# An antibody against a mixed-charge helical surface on a CopG-family protein

The target is a ribbon-helix-helix protein of the CopG family from Mesorhizobium, and the binder is an antibody Fv. The site is awkward: acidic and basic side chains sit close together on helices, with greasy residues between them. A binder must match each charge with its opposite while still covering the hydrophobic ground.

Structures and binding labels alike are computed, the labels being derived from predicted complexes rather than measured. Whether any of these antibodies really binds is unknown.

Target: MTRQSIAEELESAADRIADISRADLQIILRRAALMLRNVAGVPLEPATEDALNSIAAEMKIGRADLIQIVLREWLETNAYLQVREIDEESETNGSA

Starting antibody: VH: EVQLVESGGGLVQPGKSLKLSCEASGFSFSNSPMHWVRQAPGRGLESVAYINSAGSNKKYADAVKGRFTVSRDNAKNLLFLQMNILKSEDTAMYYCARDDFGLDYWGQGTMVTVSS VL: DIQMTQSPSSLPASLGDRVTINCQASQDIDNFLNWYQQKPGKAPKLLIYYANYLEDGVPSRFSGSGSGRDSSFTISSLESEDIGSYYCQQDEELPVTFGPGTKLEIK

Co-folded model of the target and the binder:
């Protein structure tokens, strides 16, 4: 199943919520859970996982968001990516 | 036991139409996205069509877009492929397949031969 | 559409060999990559989903790995029942697309 097809199945279930059986809803929710685990599925050592989870909890953000921040910062620091340009946050306010 | 049974294949002349059916049993058909996949004799697998569980979203391979229509009847556990303006390159074994993290169950196929 | 390639197209091997089949996508598909086996005269059978998850009932000698554009499929010790064709399939976007297949033969 693609990300799009899982999203379509969830939206369809929500539209049919009055008529969908508990068993069918359980199937759909388990599919969504498996997709979410797969999207996050770079295997990391337990110590690395524990550190990421602790930092994410302290920062009150998701694990995936934290990983994106860490990877982006490393790539920018090592000149593999250009530092984020102001236009991503600057459509109206970057002219200040 | 999950079963998928295709039917409606046969010999047909170019430019004609054919409608394939797939009867599903042993699982919740109305919660399952479905695919049609074809295989020309001695060739590889080629995706033909996709339909979501509700029948509200459909996708087609470029080679069949505008000629083929996928549809479903969830009350009868039936999947359909309407094939119009058939060409010799449409000659293939046609499979229906269930989508549950990959195409995890396939029918045995129905053969379509498009020949003068 | 995402183009898929496989190598080799034909693979003669001996019983007990370690066999590896490679798959490449025309764009990044993360780990949304499935592997199928097709025995002569039969429908395809799903072996591996999401690059490295084994489908229920599939022997542990089968494995998969990879992410991004490159994926591989391995049989750790070839058995006679493993003869057939093997296909990768991207599951990143619709319509899904298959690799051209690899025919595995006993030499």
């Amino acid at each position: 199943m693609t990300r799009q097809s899982i999203a379509e199945e969830l939206e369809s279930a929500a539209d049919r919520i009055a008529d969908i059986s508990r068993a069918d809803l359980q199937i759909i929710l388990r599919r969504a859970a498996l997709m979410l685990r797969n999207v996050a599925g770079v295997p990391l050592e337990p110590a690395t996982e524990d550190a990421l989870n602790s930092i994410a909890a302290e920062m009150k953000i998701g694990r995936a968001d934290l990983i994106q921040i860490v990877l982006r910062e490393w790539l920018e620091t090592n000149a593999y990516l250009q530092v984020r340009e102001i236009d991503e946050e600057s459509e109206t306010n970057g002219s200040a | 036991e999950v079963q998928l049974v295709e039917s409606g294949g046969g010999l047909v002349q170019p430019g004609k139409s054919l409608k394939l059916s797939c009867e599903a049993s042993g699982f919740s058909f109305s919660n399952s996205p479905m695919h049609w996949v074809r295989q020309a004799p001695g060739r590889g697998l080629e995706s033909v069509a996709y339909i979501n569980s509700a029948g509200s979203n459909k996708k087609y391979a470029d080679a069949v877009k505008g000629r083929f229509t996928v549809s479903r009847d969830n009350a009868k556990n039936l999947l359909f492929l309407q094939m119009n303006i058939l060409k010799s390159e449409d000659t293939a074994m046609y499979y229906c397949a269930r989508d549950d993290f990959g195409l995890d169950y396939w029918g045995q196929g129905t053969m379509v031969t498009v020949s003068s | 559409d995402i183009q898929m390639t496989q190598s080799p197209s034909s693979l003669p091997a001996s019983l007990g060999d370690r066999v590896t089949i490679n798959c490449q996508a025309s764009q990044d598909i993360d780990n949304f990559l499935n592997w199928y086996q097709q025995k002569p005269g039969k429908a395809p059978k799903l072996l591996i989903y999401y690059a490295n998850y084994l489908e229920d009932g599939v022997p542990s000698r089968f494995s998969g790995s990879g992410s991004g554009r490159d994926s591989s499929f391995t049989i750790s010790s070839l058995e006679s029942e493993d003869i057939g064709s093997y296909y990768c399939q991207q599951d990143e976007e619709l319509p899904v697309t298959f690799g051209p297949g690899t025919k595995l033969e006993i030499k």

Numbering runs sequentially along each chain. On the target, the acids are Glu8, Glu9 and Asp24, the bases include Arg3, Arg16 and Arg31, and the greasy residues include Ile27, Ile28, Leu34, Met35 and Val39. The starting antibody has no reliably predicted pose, so its contacts cannot be read with confidence. It is the first current lead.

## Heavy-chain Lys59Arg

This candidate changes one residue in CDR-H2. What Lys59 touches is uncertain. Computed against the current lead, the edit is flat for predicted binding, and the lead stays. Arg59 has no dependable contacts either. Both side chains are positively charged, which may be why so little changes.

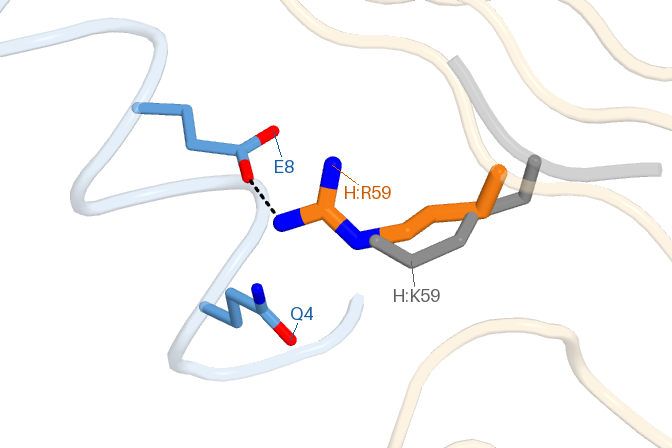
Heavy-chain Lys59Arg near target Gln4 and Glu8, with the old side chain gray, the new one orange and the target residues blue. Dashes in these pictures mark polar contacts in a single prediction; some don't hold up in repeat predictions, and the text doesn't count them.

## Heavy-chain Gly102Asp with light-chain Phe32Val and Asp91Tyr

These edits fall in CDR-H3, CDR-L1 and CDR-L3, and none of the old residues has a trustworthy contact. Against the current lead, the substitution set is predicted to underperform, so it is dropped. The new pose is just as uncertain, and contacts cannot say which edit matters.

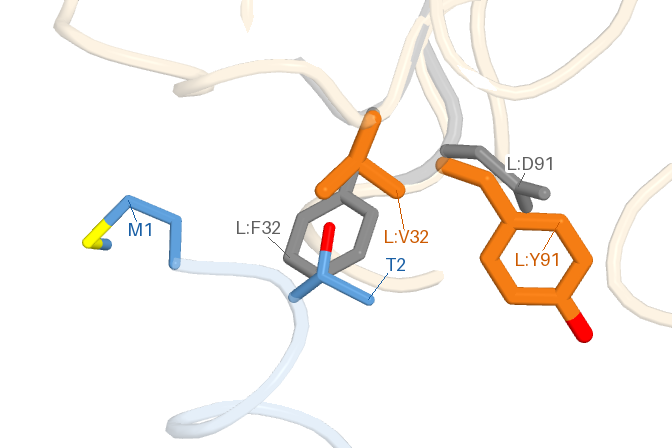
Light-chain Phe32Val and Asp91Tyr near target Met1 and Thr2, with the old binder laid onto the new pose.

## Heavy-chain Asn31Trp, Ser53Arg and Ala54Ser

Asn31 is in CDR-H1; Ser53 and Ala54 are in CDR-H2. Their contacts remain unresolved. Together the edits render the binder less sticky toward the target, by prediction, and the lead is kept. No reliable contacts appear, so the cause stays open.

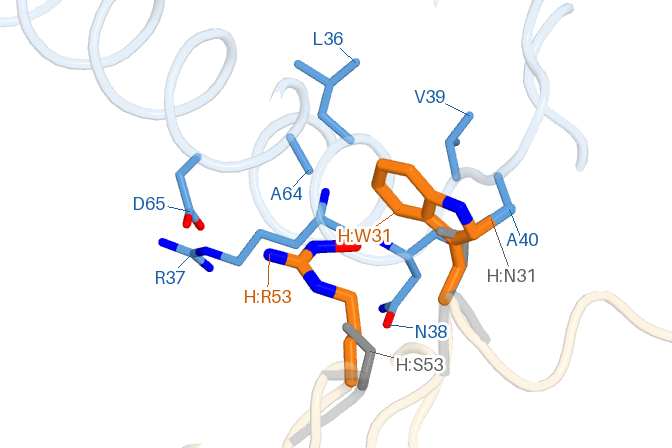
Heavy-chain Asn31Trp and Ser53Arg near target residues including Asn38, Val39 and Ala64, with the old binder laid onto the new pose.

## Heavy-chain Ser28Asn, Tyr50Ile and Ser53Ile

Ser28 belongs to CDR-H1, Tyr50 and Ser53 to CDR-H2, again with no settled contacts beforehand. The predicted verdict on this variant is destabilizing for binding, and the lead does not change. The pose is still unclear, so the loss cannot be traced to one residue.

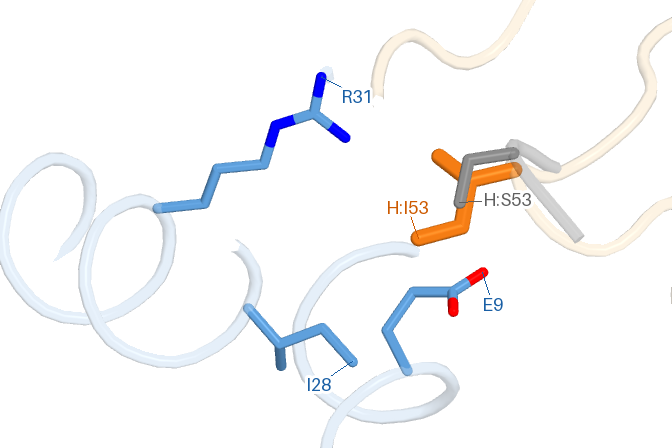
Heavy-chain Ser53Ile near target Glu9, Ile28 and Arg31, with the old binder laid onto the new pose.

## Heavy-chain Asn31Thr

This single edit returns to CDR-H1, where the contacts of Asn31 are unknown. Computed against the current lead, it is positive for predicted binding and becomes the new lead. Thr31 now packs against target Asp24 and Ile28, and its backbone hydrogen-bonds to Arg31. Threonine's methyl group probably suits the greasy side of Ile28.

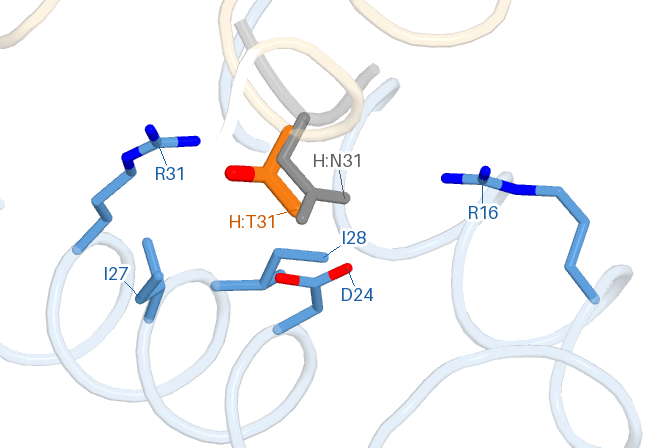
Heavy-chain Asn31Thr near target Asp24, Ile28 and Arg31.

## Heavy-chain Asn52Arg and Phe101Tyr

In the lead, Asn52 of CDR-H2 makes only slight contact with target Glu8 and Glu9, while Phe101 of CDR-H3 packs against Met1, Arg31, Leu34 and Met35. Against the current lead, this pair is predicted to underperform and is set aside. The pose is no longer dependable. Tyrosine's added hydroxyl may sit poorly among greasy neighbors, though the two edits cannot be separated.

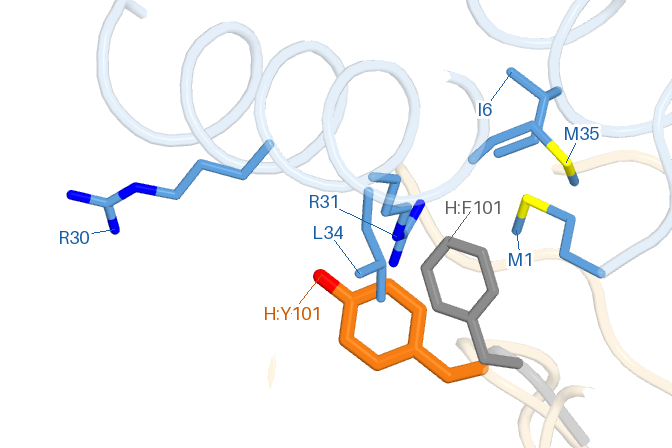
Heavy-chain Phe101Tyr near target Met1, Arg31, Leu34 and Met35.

## Heavy-chain Ser30Arg and Phe101Met

Ser30, in CDR-H1, lightly meets target Arg16 and Asp24; Phe101 has the broad packing just described. The pair renders the binder stickier toward the target, by prediction, and is carried forward.

Arg30 forms a salt bridge with Asp24, while Met101 keeps only Met35. Heavy-chain Tyr50 gains a hydrogen bond to Glu8, and Asp100 gains a backbone-to-backbone one with Met1 but loses its salt bridge with Arg31. Light-chain Tyr53 loses its hydrogen bond to Asn38. The new charge pairing at Asp24 is a plausible source of the gain, but neither edit is tested alone.

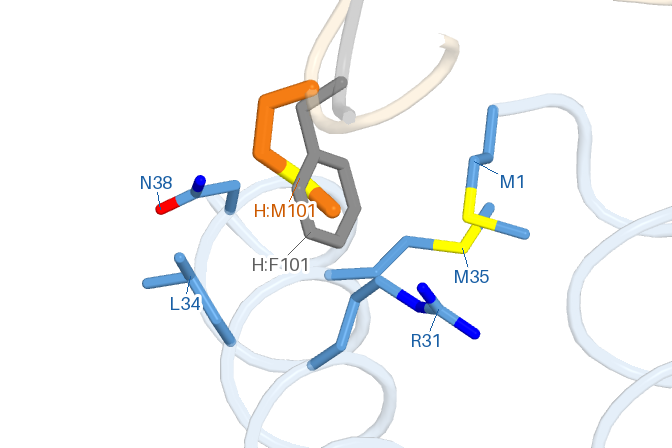
Heavy-chain Phe101Met near target Met1, Arg31, Leu34 and Met35, with the old binder laid onto the new pose.

## Heavy-chain Ser32Met and Asp99Gly with light-chain Tyr53Phe

Ser32, in CDR-H1, grazes target Arg31. Asp99, in CDR-H3, packs against Met1 and hydrogen-bonds to its backbone. Tyr53, in CDR-L2, packs against Asn38. The predicted verdict on this variant is destabilizing for binding, so the lead stands.

Met32 makes only light contact with Ile27 and Arg31, Gly99 only brushes Met1, and Phe53 still packs against Asn38. Met101 gains contact with Arg31, but heavy-chain Tyr50 loses its hydrogen bond to Glu8. Glycine has no side chain to replace the aspartate's hydrogen bond, which may contribute to the loss.

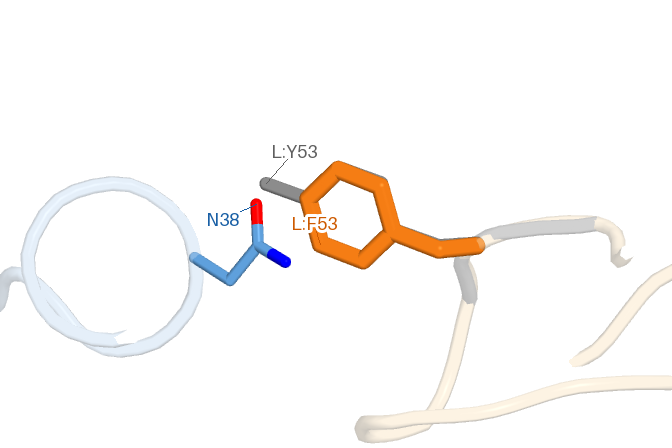
Light-chain Tyr53Phe near target Asn38, with the old binder laid onto the new pose.

## Heavy-chain Lys59Phe and Asp100Leu

Lys59 has no steady contact in the lead, and Asp100 shares a backbone-to-backbone hydrogen bond with target Met1. Computed against the current lead, the pair is negative for predicted binding and goes no further.

Leu100 keeps that bond and adds packing against Asp24, Ile27 and Ile28, while Phe59 finds nothing steady. The pose shifts: Asn52 picks up Glu8 as heavy-chain Tyr50 lets it go, Met101 trades Met35 for Arg31, and light-chain Tyr50 loses its hydrogen bond to the Met1 backbone. These mixed changes do not clearly explain the result.

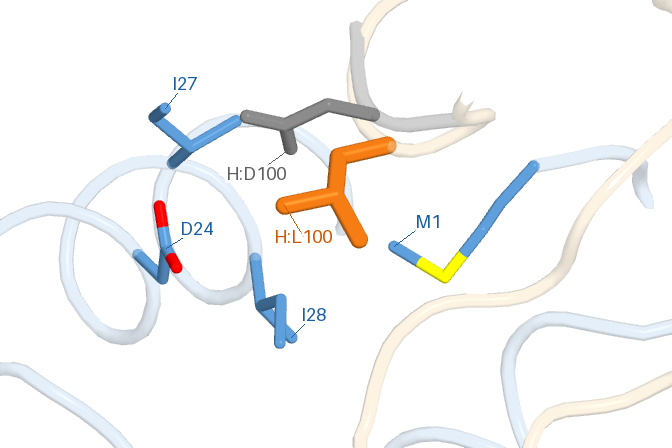
Heavy-chain Asp100Leu near target Met1, Asp24, Ile27 and Ile28, with the old binder laid onto the new pose.

## Heavy-chain Met101Ile with light-chain Phe32Arg

Met101 packs against target Met35. Phe32, in CDR-L1, covers Thr2, Arg3, Met35 and Val39. Against the current lead, this pair is predicted to underperform, and it is not kept.

Ile101 moves to Arg31 and Leu34, and Arg32 lies close to Arg3. Heavy-chain Tyr50 gains a hydrogen bond to Ser5, while light-chain Tyr50 loses its bond to the Met1 backbone. Two positive charges near each other likely repel, though Met101Ile may also play a part.

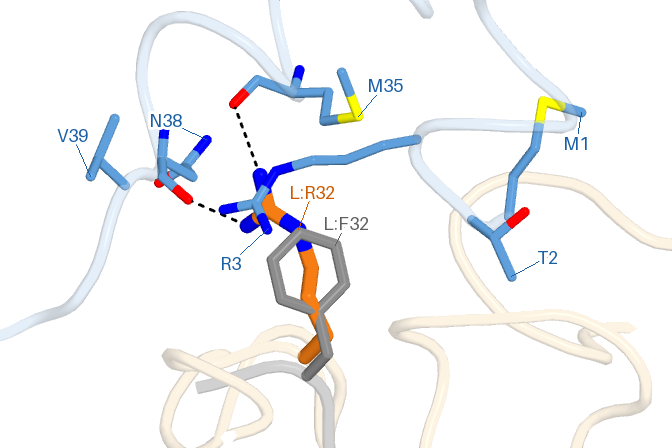
Light-chain Phe32Arg near target Thr2, Arg3, Met35 and Val39.

## Heavy-chain Asp100Glu

Asp100 still shares its backbone hydrogen bond with target Met1. Lengthening this acid renders the binder no more or less sticky toward the target, by prediction, so the lead is unchanged. Glu100 keeps the backbone bond and adds a salt bridge with Arg31, but heavy-chain Tyr50 loses its hydrogen bond to Glu8. The gain and the loss may cancel.

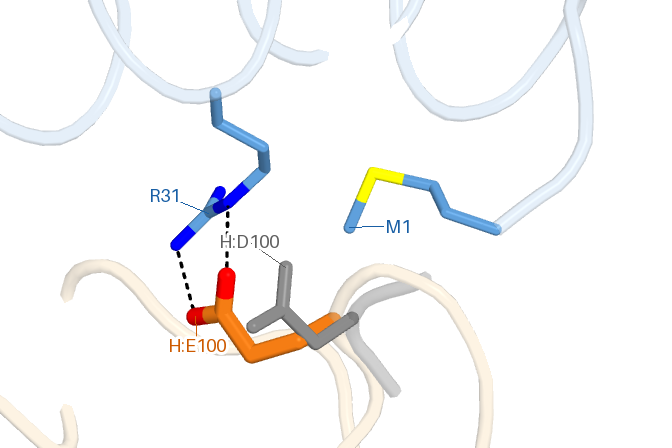
Heavy-chain Asp100Glu near target Met1 and Arg31.

## Heavy-chain Ala54Gln

Ala54, in CDR-H2, makes only slight contact with target Ser12 and Arg16. The predicted verdict on this variant is stabilizing for binding, and it becomes the new lead. Gln54 packs against Arg16, and heavy-chain Tyr50 gains a hydrogen bond to Ser5. The longer side chain probably covers Arg16 better without adding a like charge.

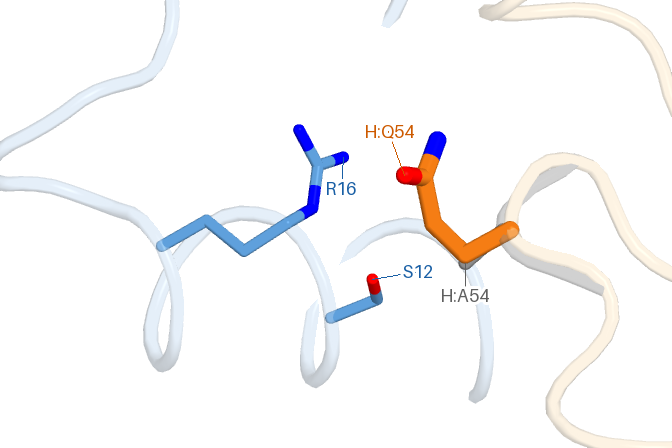
Heavy-chain Ala54Gln near target Ser12 and Arg16, with the old binder laid onto the new pose.

## Heavy-chain Ser53Lys with light-chain Phe32Ile

Ser53 hydrogen-bonds to target Glu9 through both backbone and side chain, and Phe32 packs against Thr2, Arg3, Met35 and Val39. Computed against the current lead, the pair is strongly negative for predicted binding, and it is rejected. The pose is no longer reliable. Charge alone would favor lysine near Glu9, so the loss of Phe32's aromatic ring is one possible cause, not an isolated one.

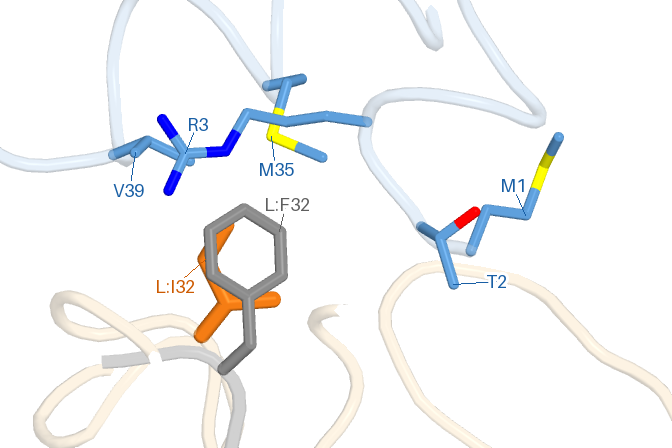
Light-chain Phe32Ile near target Thr2, Arg3, Met35 and Val39.

## Light-chain Asn31Leu and Tyr49Phe

Asn31, in CDR-L1, packs against target Val39 and its side chain hydrogen-bonds to the Asn38 backbone. Tyr49, in the framework, has slight contact with Asn38. Against the current lead, this pair is predicted to match it, so nothing is carried forward. Leu31 keeps Val39 but loses the hydrogen bond, Phe49 changes little, and Phe32 no longer packs against Thr2. Leucine's greasier surface may offset the lost polar contact.

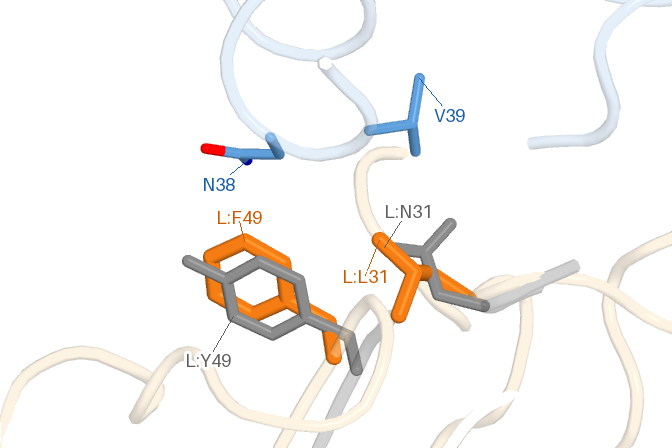
Light-chain Asn31Leu and Tyr49Phe near target Asn38 and Val39.

## Light-chain Leu94Asp

Leu94, in CDR-L3, packs against target Thr2. The edit renders the binder no more or less sticky toward the target, by prediction, and the lead remains. Asp94 hydrogen-bonds to Thr2 instead. One modest contact seems to replace another.

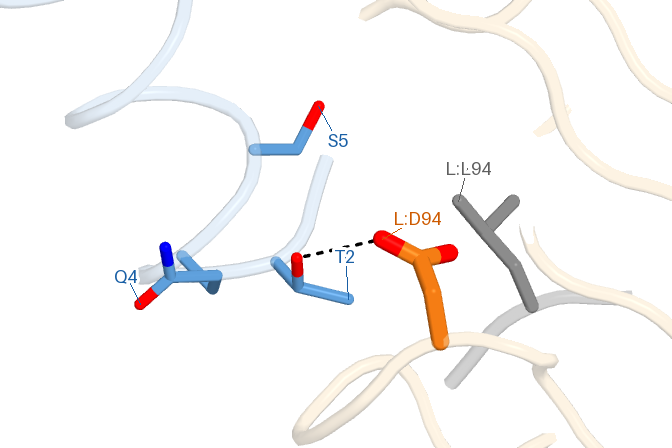
Light-chain Leu94Asp near target Thr2, Gln4 and Ser5.

## Heavy-chain Lys59Arg with light-chain Tyr50Ser and Leu94Asp

In this lead, Lys59 lightly touches target Gln4. Light-chain Tyr50, in CDR-L2, packs against Met35, Asn38 and Val39 and hydrogen-bonds to the Met1 backbone. Leu94 packs against Thr2. The predicted verdict on this variant is stabilizing for binding, and it becomes the new lead.

Arg59 packs against Gln4, hydrogen-bonds to Ser5 and forms a salt bridge with Glu8. Ser50 keeps only Asn38, while Asp94 both packs against and hydrogen-bonds to Thr2. Heavy-chain Tyr50 now packs against Ser5, but Asn57 loses its hydrogen bond to Glu8 and Phe32 loses Thr2. Arg59's pairing with Glu8 may help, yet Lys59Arg alone was flat in the starting antibody, so the credit stays shared.

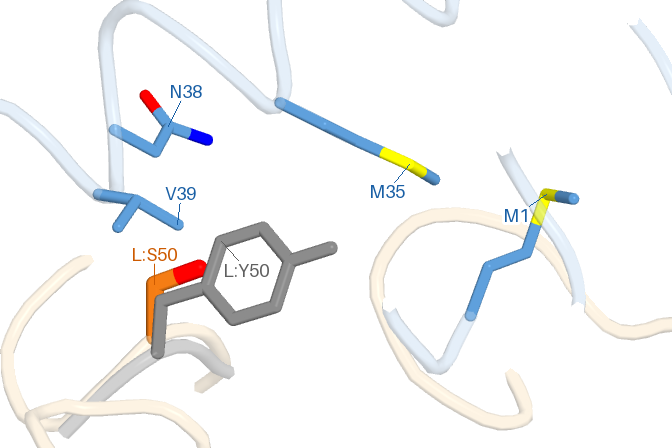
Light-chain Tyr50Ser near target Met1, Met35, Asn38 and Val39.

## The resulting antibody

That last lead is the overall best, predicted to be far better than the start, with a moderately confident interface. It carries heavy-chain Ser30Arg, Asn31Thr, Ala54Gln, Lys59Arg and Phe101Met, and light-chain Tyr50Ser and Leu94Asp.

Final antibody: VH: EVQLVESGGGLVQPGKSLKLSCEASGFSFRTSPMHWVRQAPGRGLESVAYINSQGSNKRYADAVKGRFTVSRDNAKNLLFLQMNILKSEDTAMYYCARDDMGLDYWGQGTMVTVSS VL: DIQMTQSPSSLPASLGDRVTINCQASQDIDNFLNWYQQKPGKAPKLLIYSANYLEDGVPSRFSGSGSGRDSSFTISSLESEDIGSYYCQQDEEDPVTFGPGTKLEIK

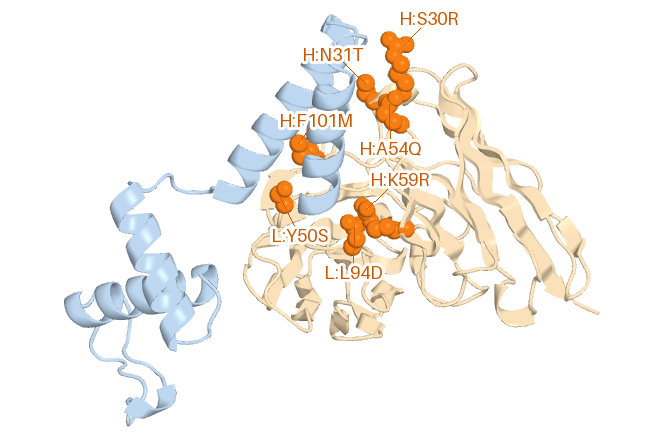
The whole final complex, with the target pale blue, the binder pale orange and the side chains that differ from the start as orange spheres.

## What this target wants from a binder

The predictions favor matching charges one by one. Heavy-chain positions 30 and 59 suit arginine, facing Asp24 and Glu8, though both arginines arrived in improved designs alongside other edits. Light-chain Asp30 and Glu92, never edited, form salt bridges with Arg3.

The clearest single-edit lessons are in the heavy chain: a small threonine at 31, and a longer, uncharged glutamine at 54 to cover Arg16. Serine at 53 is best left alone, since arginine, isoleucine and lysine all appeared in weaker sets. Asp99 also looks worth keeping for its bond to the Met1 backbone.

Greasy contact matters too. Methionine at heavy-chain 101 serves Leu34 and Met35, while tyrosine and isoleucine there came with losses. Light-chain Phe32 looks best kept aromatic: valine, arginine and isoleucine all accompanied weaker predictions, and arginine also faces Arg3. None of these was tested alone.

Other positions are more forgiving. Heavy-chain Asp100 tolerates glutamate, and light-chain 94 accepts leucine or aspartate. Above all, avoid placing like charges together, and do not assume that an added contact means stronger predicted binding.